# Reading a Two-Helix Interface on a Cyclophilin-Like Domain

The target is a cyclophilin-like domain-containing protein from Acidaminobacter; the sequence shown may be one domain of it. The binder is a 90-residue minibinder.

Target sequence: MIITAGSYNFTVTLEKNSSAEALKQYLANEPVTLSLDDYAGMEKVGDLGTTLPRNDTQITTISGDVILYLGDQFSIYYGKNSWNFTMLGHIDDVEHLEEALGKGSIEVTLSLN

Starting binder sequence: QKKIKFPFAKEFKFFIKNLLNLFEFILDFLFEEAKSPKDKKFFKIMMKRLQEMKSELKKAGNDPELLEQIYENLIFEMKVLIIYLKEISQ

No binding measurements enter these notes: structures and outcomes alike are computed. Whether any of these designs really binds is unknown.

## The site and the two helices

The target's site lies mostly on strands. Y39, M42, Y69 and W83 offer greasy or aromatic surface, while D37, E43 and D72 add negative charge. A40 and N81 sit in loops at the edge.

The binder meets this surface with helices 2 and 3. On helix 2, K41 pairs with D37, K48 with D72, and R49 with E43; F42 and M46 lie against Y39, and M53 and E56 against W83. On helix 3, I70 and N73 contact W83, F76 reaches M42 and N81, E77 hydrogen-bonds to Y39, and V80 and I83 cover A40. Each design below is compared with the reference, the best design so far.

## Around W83 and Y39

The first mutation is I70→T, on helix 3, where the isoleucine packs against the target's W83. The variant is predicted to behave as a badly compromised binder, and the reference stays. The model gives no trustworthy placement for T70, so its contacts can't be read. Threonine is smaller and more polar than isoleucine, which probably suits an aromatic neighbor less well.

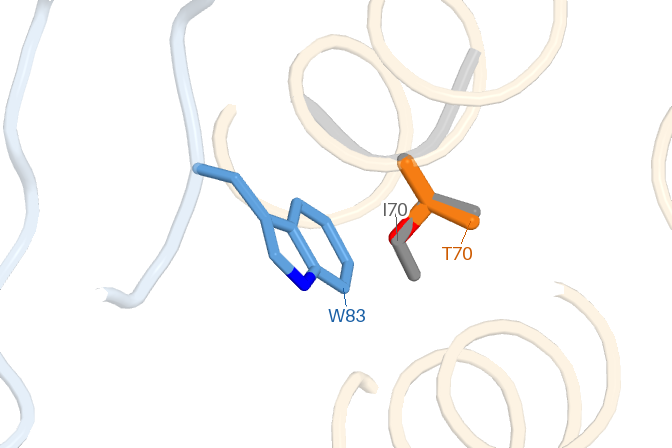
Close-up of I70→T laid onto the earlier design's pose, with the old side chain gray, the new one orange and the target's W83 blue. Here and below, any dashes link polar atoms that lie close in one sampled model; the text follows the consensus of the predictions, so the two can differ.

The next design carries two mutations, R49→W on helix 2 and I83→W on helix 3. R49 lies against Y39 and Y69, pairs with E43 and hydrogen-bonds to Q73; I83 touches A40. The computed binding call for the pair is a large loss, so neither is kept. No reliable pose emerges. Two bulky side chains may be hard to fit, and tryptophan can't replace arginine's charge, but the design doesn't show which change does the harm.

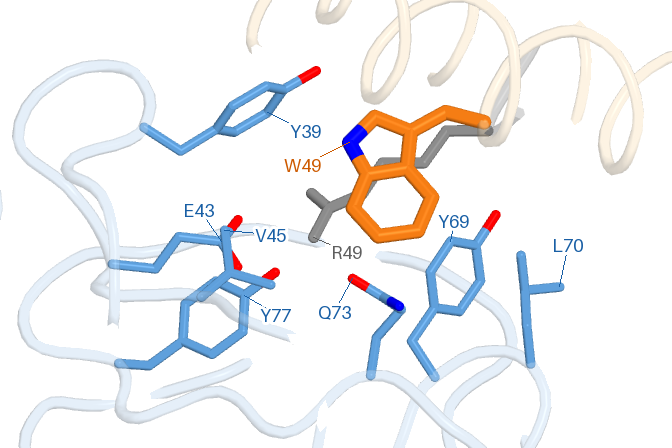
Close-up of R49→W with target residues Y39, E43, V45, Y69, L70, Q73 and Y77.

I70→L returns to the contact with W83, now exchanging one greasy side chain for another. Following this mutation, the binder is expected to bind the target less tightly, and I70 remains. L70 still packs on W83, so the listed contacts don't explain the loss. The different branching of leucine may fit less well.

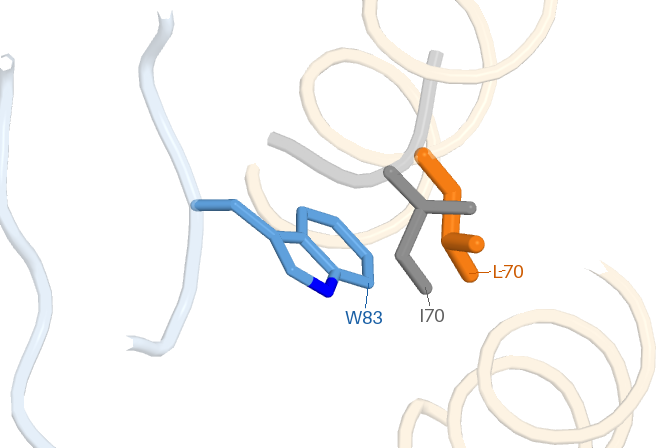
Close-up of I70→L beside the target's W83.

## Across to R54, M42 and A40

E52→Q and F76→W come together. E52, on helix 2, forms a salt bridge with the target's R54 and packs on L70; F76, on helix 3, packs on M42 and N81. The double variant is modelled as a severely compromised binder, and the reference is unchanged. Its pose is too uncertain to interpret. Glutamine gives up the charge that pairs with R54, and tryptophan is larger than phenylalanine; either could contribute.

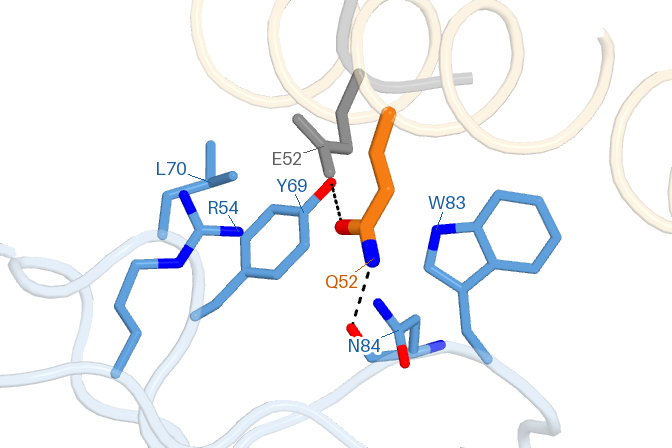
Close-up of E52→Q with target residues R54, Y69, L70, W83 and N84.

V80→I adds a single carbon to a helix 3 side chain that rests on Y39 and A40. The predicted binding call is a large loss, and valine stays. Again the new residue has no dependable placement. Such a small addition suggests that space is tight here, though that is an inference.

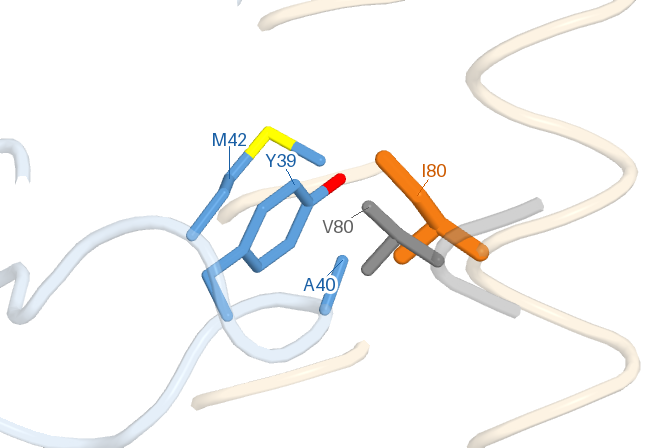
Close-up of V80→I with target residues Y39, A40 and M42.

R49→H changes the arginine that spans Y39, Y69, E43 and Q73. Following this mutation, the binder is predicted to bind the target far less tightly, so R49 is retained. The model doesn't commit to a position for H49. Histidine is shorter and mostly uncharged at neutral pH, so it probably replaces neither arginine's reach nor its pairing with E43.

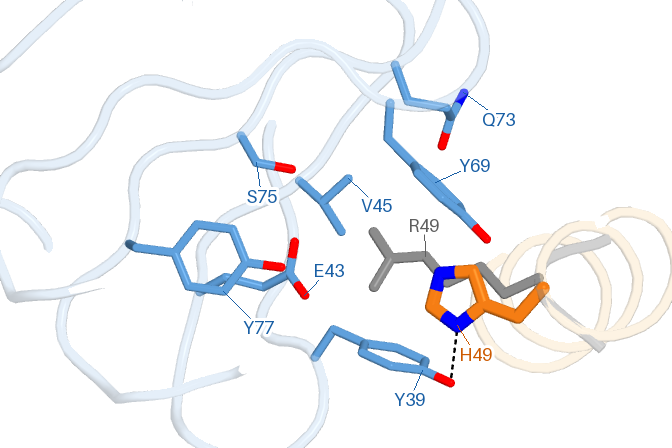
Close-up of R49→H with target residues Y39, E43, V45, Y69, Q73, S75 and Y77.

F76→Y adds a hydroxyl group to the ring that packs on M42 and N81. The variant is predicted to behave as an improved binder, and it becomes the reference. Y76 keeps both packing contacts and gains a hydrogen bond to the target's E43. That added polar contact, made without giving up the ring, is the likely reason.

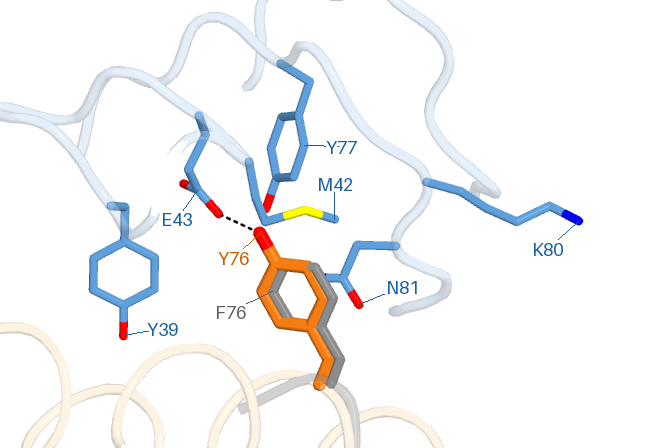
Close-up of F76→Y with target residues Y39, M42, E43, Y77, K80 and N81.

I83→L changes the branching of the residue that packs on A40. The computed binding call is no real change, so the reference stands. L83 makes only slight contact with A40 and M42, while K48 now packs on L70 and V80 on M42. These gains may offset the weaker contact at position 83.

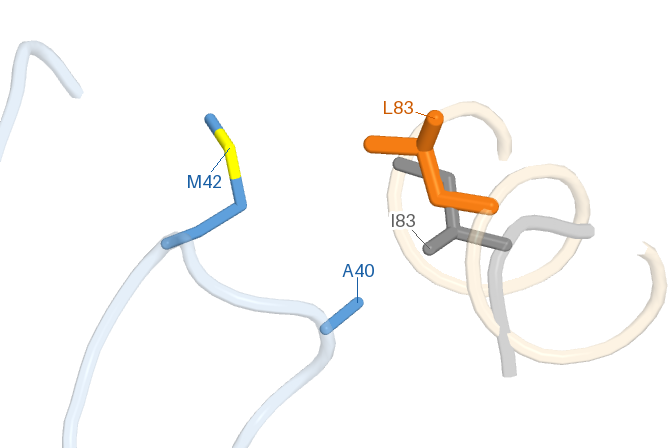
Close-up of I83→L with target residues A40 and M42.

## The Y69, W83 and N81 patch

E52→D and N73→F are introduced together. In the reference, E52 pairs with R54 and packs on Y69 and L70; N73 hydrogen-bonds to N81 and packs on W83. Following the two mutations, the binder is expected to bind the target more tightly, and both carry forward. D52 now hydrogen-bonds to Y69 and W83 while still packing on Y69 and L70, and F73 packs on Y69, N81 and W83. The wider aromatic contact is a plausible source of the gain, but the two effects aren't separated. One blemish appears: the binder's E87 comes close to the target's D38, which has the same charge.

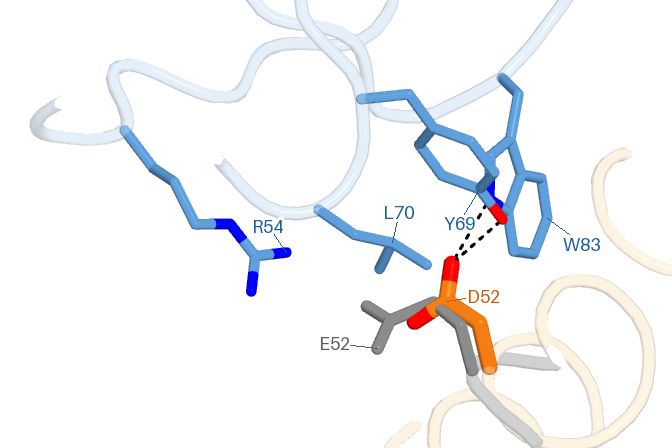
Close-up of E52→D with target residues R54, Y69, L70 and W83.

R49→K keeps a positive charge at the residue that packs on Y39 and Y69 and pairs with E43. The variant is modelled as a compromised binder, and arginine stays. K49 keeps both tyrosine contacts, but the salt bridge is gone. D52 also loses its packing on L70, and F73 its packing on Y69. Charge alone, without the pairing to E43, appears not to be enough.

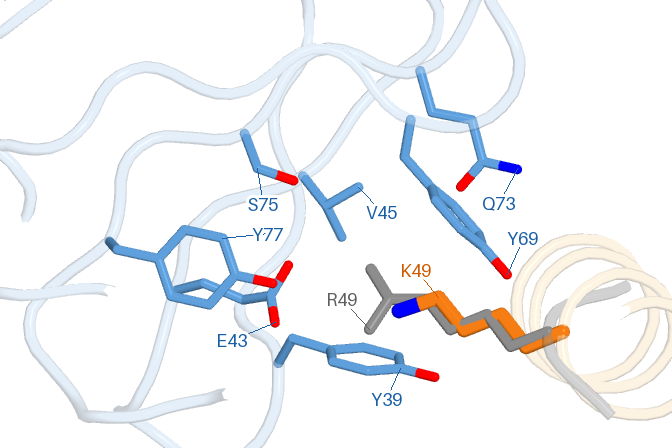
Close-up of R49→K with target residues Y39, E43, V45, Y69, Q73, S75 and Y77.

Q69→D puts a negative charge on helix 3 where glutamine packs on the target's Q58. The predicted binding call is no appreciable change, and Q69 is kept. D69 still packs on Q58. With the same contact and no charged partner listed, a neutral result is reasonable.

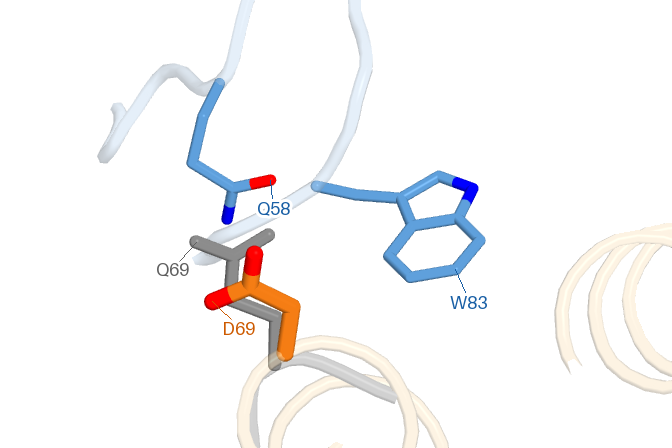
Close-up of Q69→D with target residues Q58 and W83.

## The charged side of helix 2

K48→Q and R49→E alter neighboring positions. K48 pairs with the target's D72; R49 packs on Y39 and Y69 and pairs with E43. Following these mutations, the binder is predicted to bind the target much less tightly, and neither is adopted. Q48 hydrogen-bonds to Q73, and E49 hydrogen-bonds to Y39 while packing on both tyrosines, yet both salt bridges disappear. E49 also brings negative charge to an acidic region, a likely penalty, though the share of each mutation is unknown.

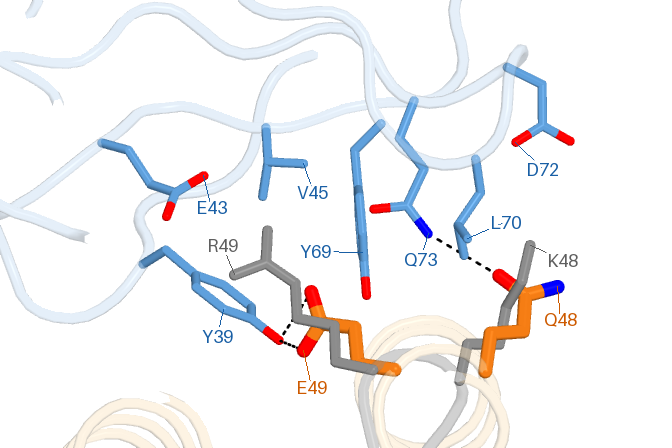
Close-up of R49→E and K48→Q with target residues Y39, E43, V45, Y69, L70, D72 and Q73.

M46→T and Y76→L touch both helices. M46 packs on Y39; Y76 packs on M42 and N81 and hydrogen-bonds to E43. The pair is predicted to behave as a compromised binder, so the reference holds. T46 trades packing for a hydrogen bond to Y39, while L76 keeps its packing but loses the bond to E43. Lost greasy contact and lost polar contact may both matter; this design can't divide the blame.

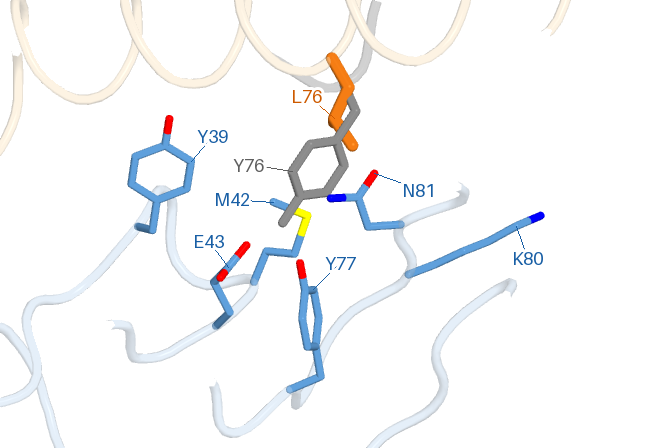
Close-up of Y76→L with target residues Y39, M42, E43, Y77, K80 and N81.

D52→G removes the side chain that hydrogen-bonds to Y69 and W83 and packs on Y69 and L70. The computed binding call is a loss, and D52 remains. G52 leaves only faint contact with Y69 and L70. New contacts appear elsewhere, including a hydrogen bond from R49 to S75 and packing of F73 on F85, but they evidently don't compensate in the model. Losing the aspartate's polar contacts is the simplest explanation.

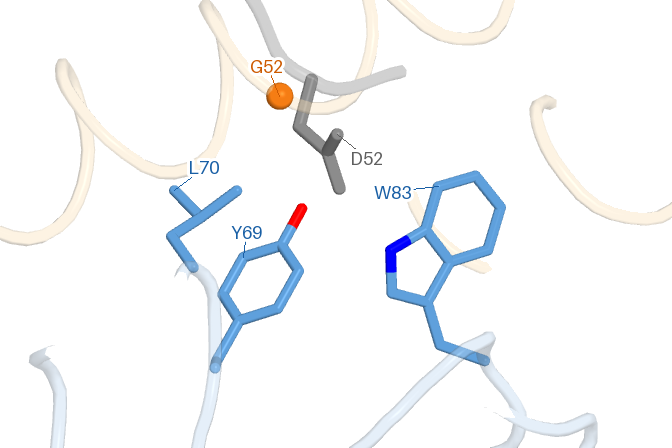
Close-up of D52→G with target residues Y69, L70 and W83.

R49→Y replaces the charged side chain that packs on Y39 and Y69 and pairs with E43. Following this mutation, the binder is expected to bind the target about as tightly as the reference, which therefore stays. Y49 loses the salt bridge but packs on Y39, Y69, L70 and Q73, and hydrogen-bonds to Q73. Its broad aromatic contact probably makes up for the missing charge.

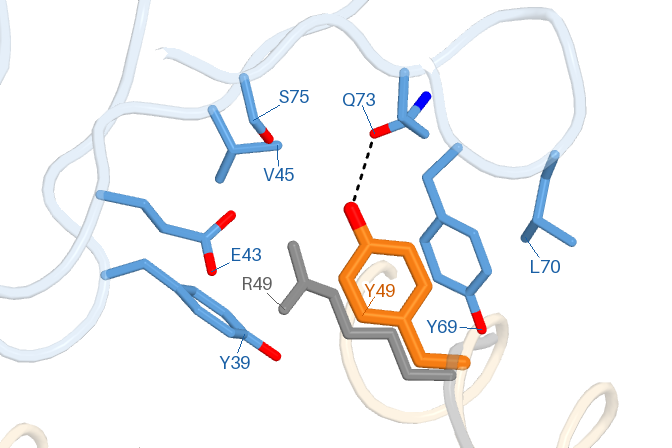
Close-up of R49→Y with target residues Y39, E43, V45, Y69, L70, Q73 and S75.

## The A40 edge

V80→A trims the helix 3 residue that packs on Y39, A40 and M42. The variant is predicted to behave as an improved binder and becomes the new reference. A80 still packs on Y39 and A40 but no longer on M42. Nearby, Y76 now packs on A40, and the backbone of I45 hydrogen-bonds to Q73. A smaller side chain probably relieves crowding, in keeping with the large predicted loss from isoleucine.

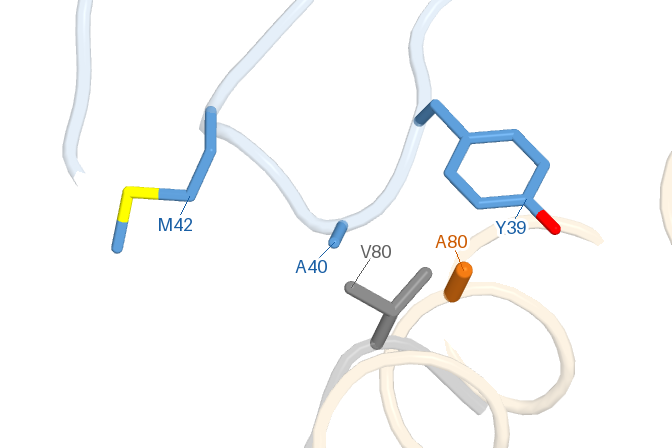
Close-up of V80→A with target residues Y39, A40 and M42.

This last design is the overall best, predicted to bind far better than the starting one. It carries E52→D, N73→F, F76→Y and V80→A.

Final binder sequence: QKKIKFPFAKEFKFFIKNLLNLFEFILDFLFEEAKSPKDKKFFKIMMKRLQDMKSELKKAGNDPELLEQIYEFLIYEMKALIIYLKEISQ

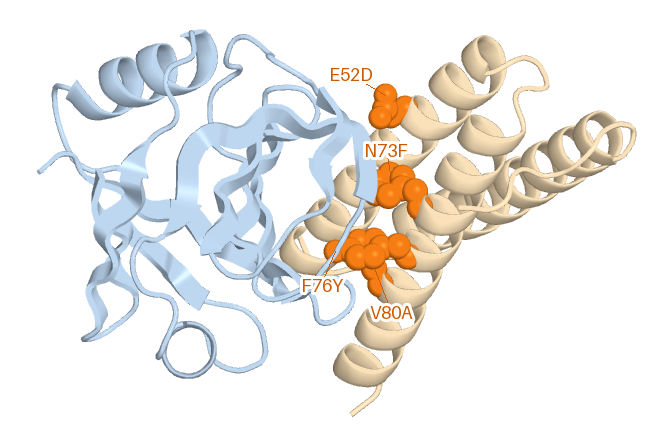
The whole final complex, with the target pale blue, the binder pale orange and the side chains that differ from the start shown as orange spheres.

## What this target wants from a binder

The predictions favor two helices that combine greasy contact with well-placed polar groups. Against W83, position 70 favors isoleucine: leucine is predicted to be worse and threonine much worse. Position 73 seems to suit an aromatic ring, though phenylalanine was only tried alongside E52→D.

Position 76 favors tyrosine, which packs on M42 and N81 and reaches E43. Leucine and tryptophan appear only in losing pairs, so the case against them is less certain. Position 80 wants a small side chain: alanine is favored over valine, and isoleucine is best avoided. Position 83 tolerates isoleucine or leucine.

On helix 2, position 49 should cover Y39 and Y69 and also make a good polar contact. Arginine and tyrosine are predicted to do this about equally well; lysine and histidine fall short, and glutamate looks unfavorable, though it was tested only with K48→Q. Aspartate at 52 is clearly preferred to glycine, while its advantage over glutamate isn't isolated. Position 69 accepts glutamine or aspartate.

K41 and K48 face D37 and D72, so keeping their positive charge is sensible, although K41 was never varied and K48 only in a pair. More negative charge near the target's acidic residues is a risk, and E87 beside D38 remains an untested weak spot.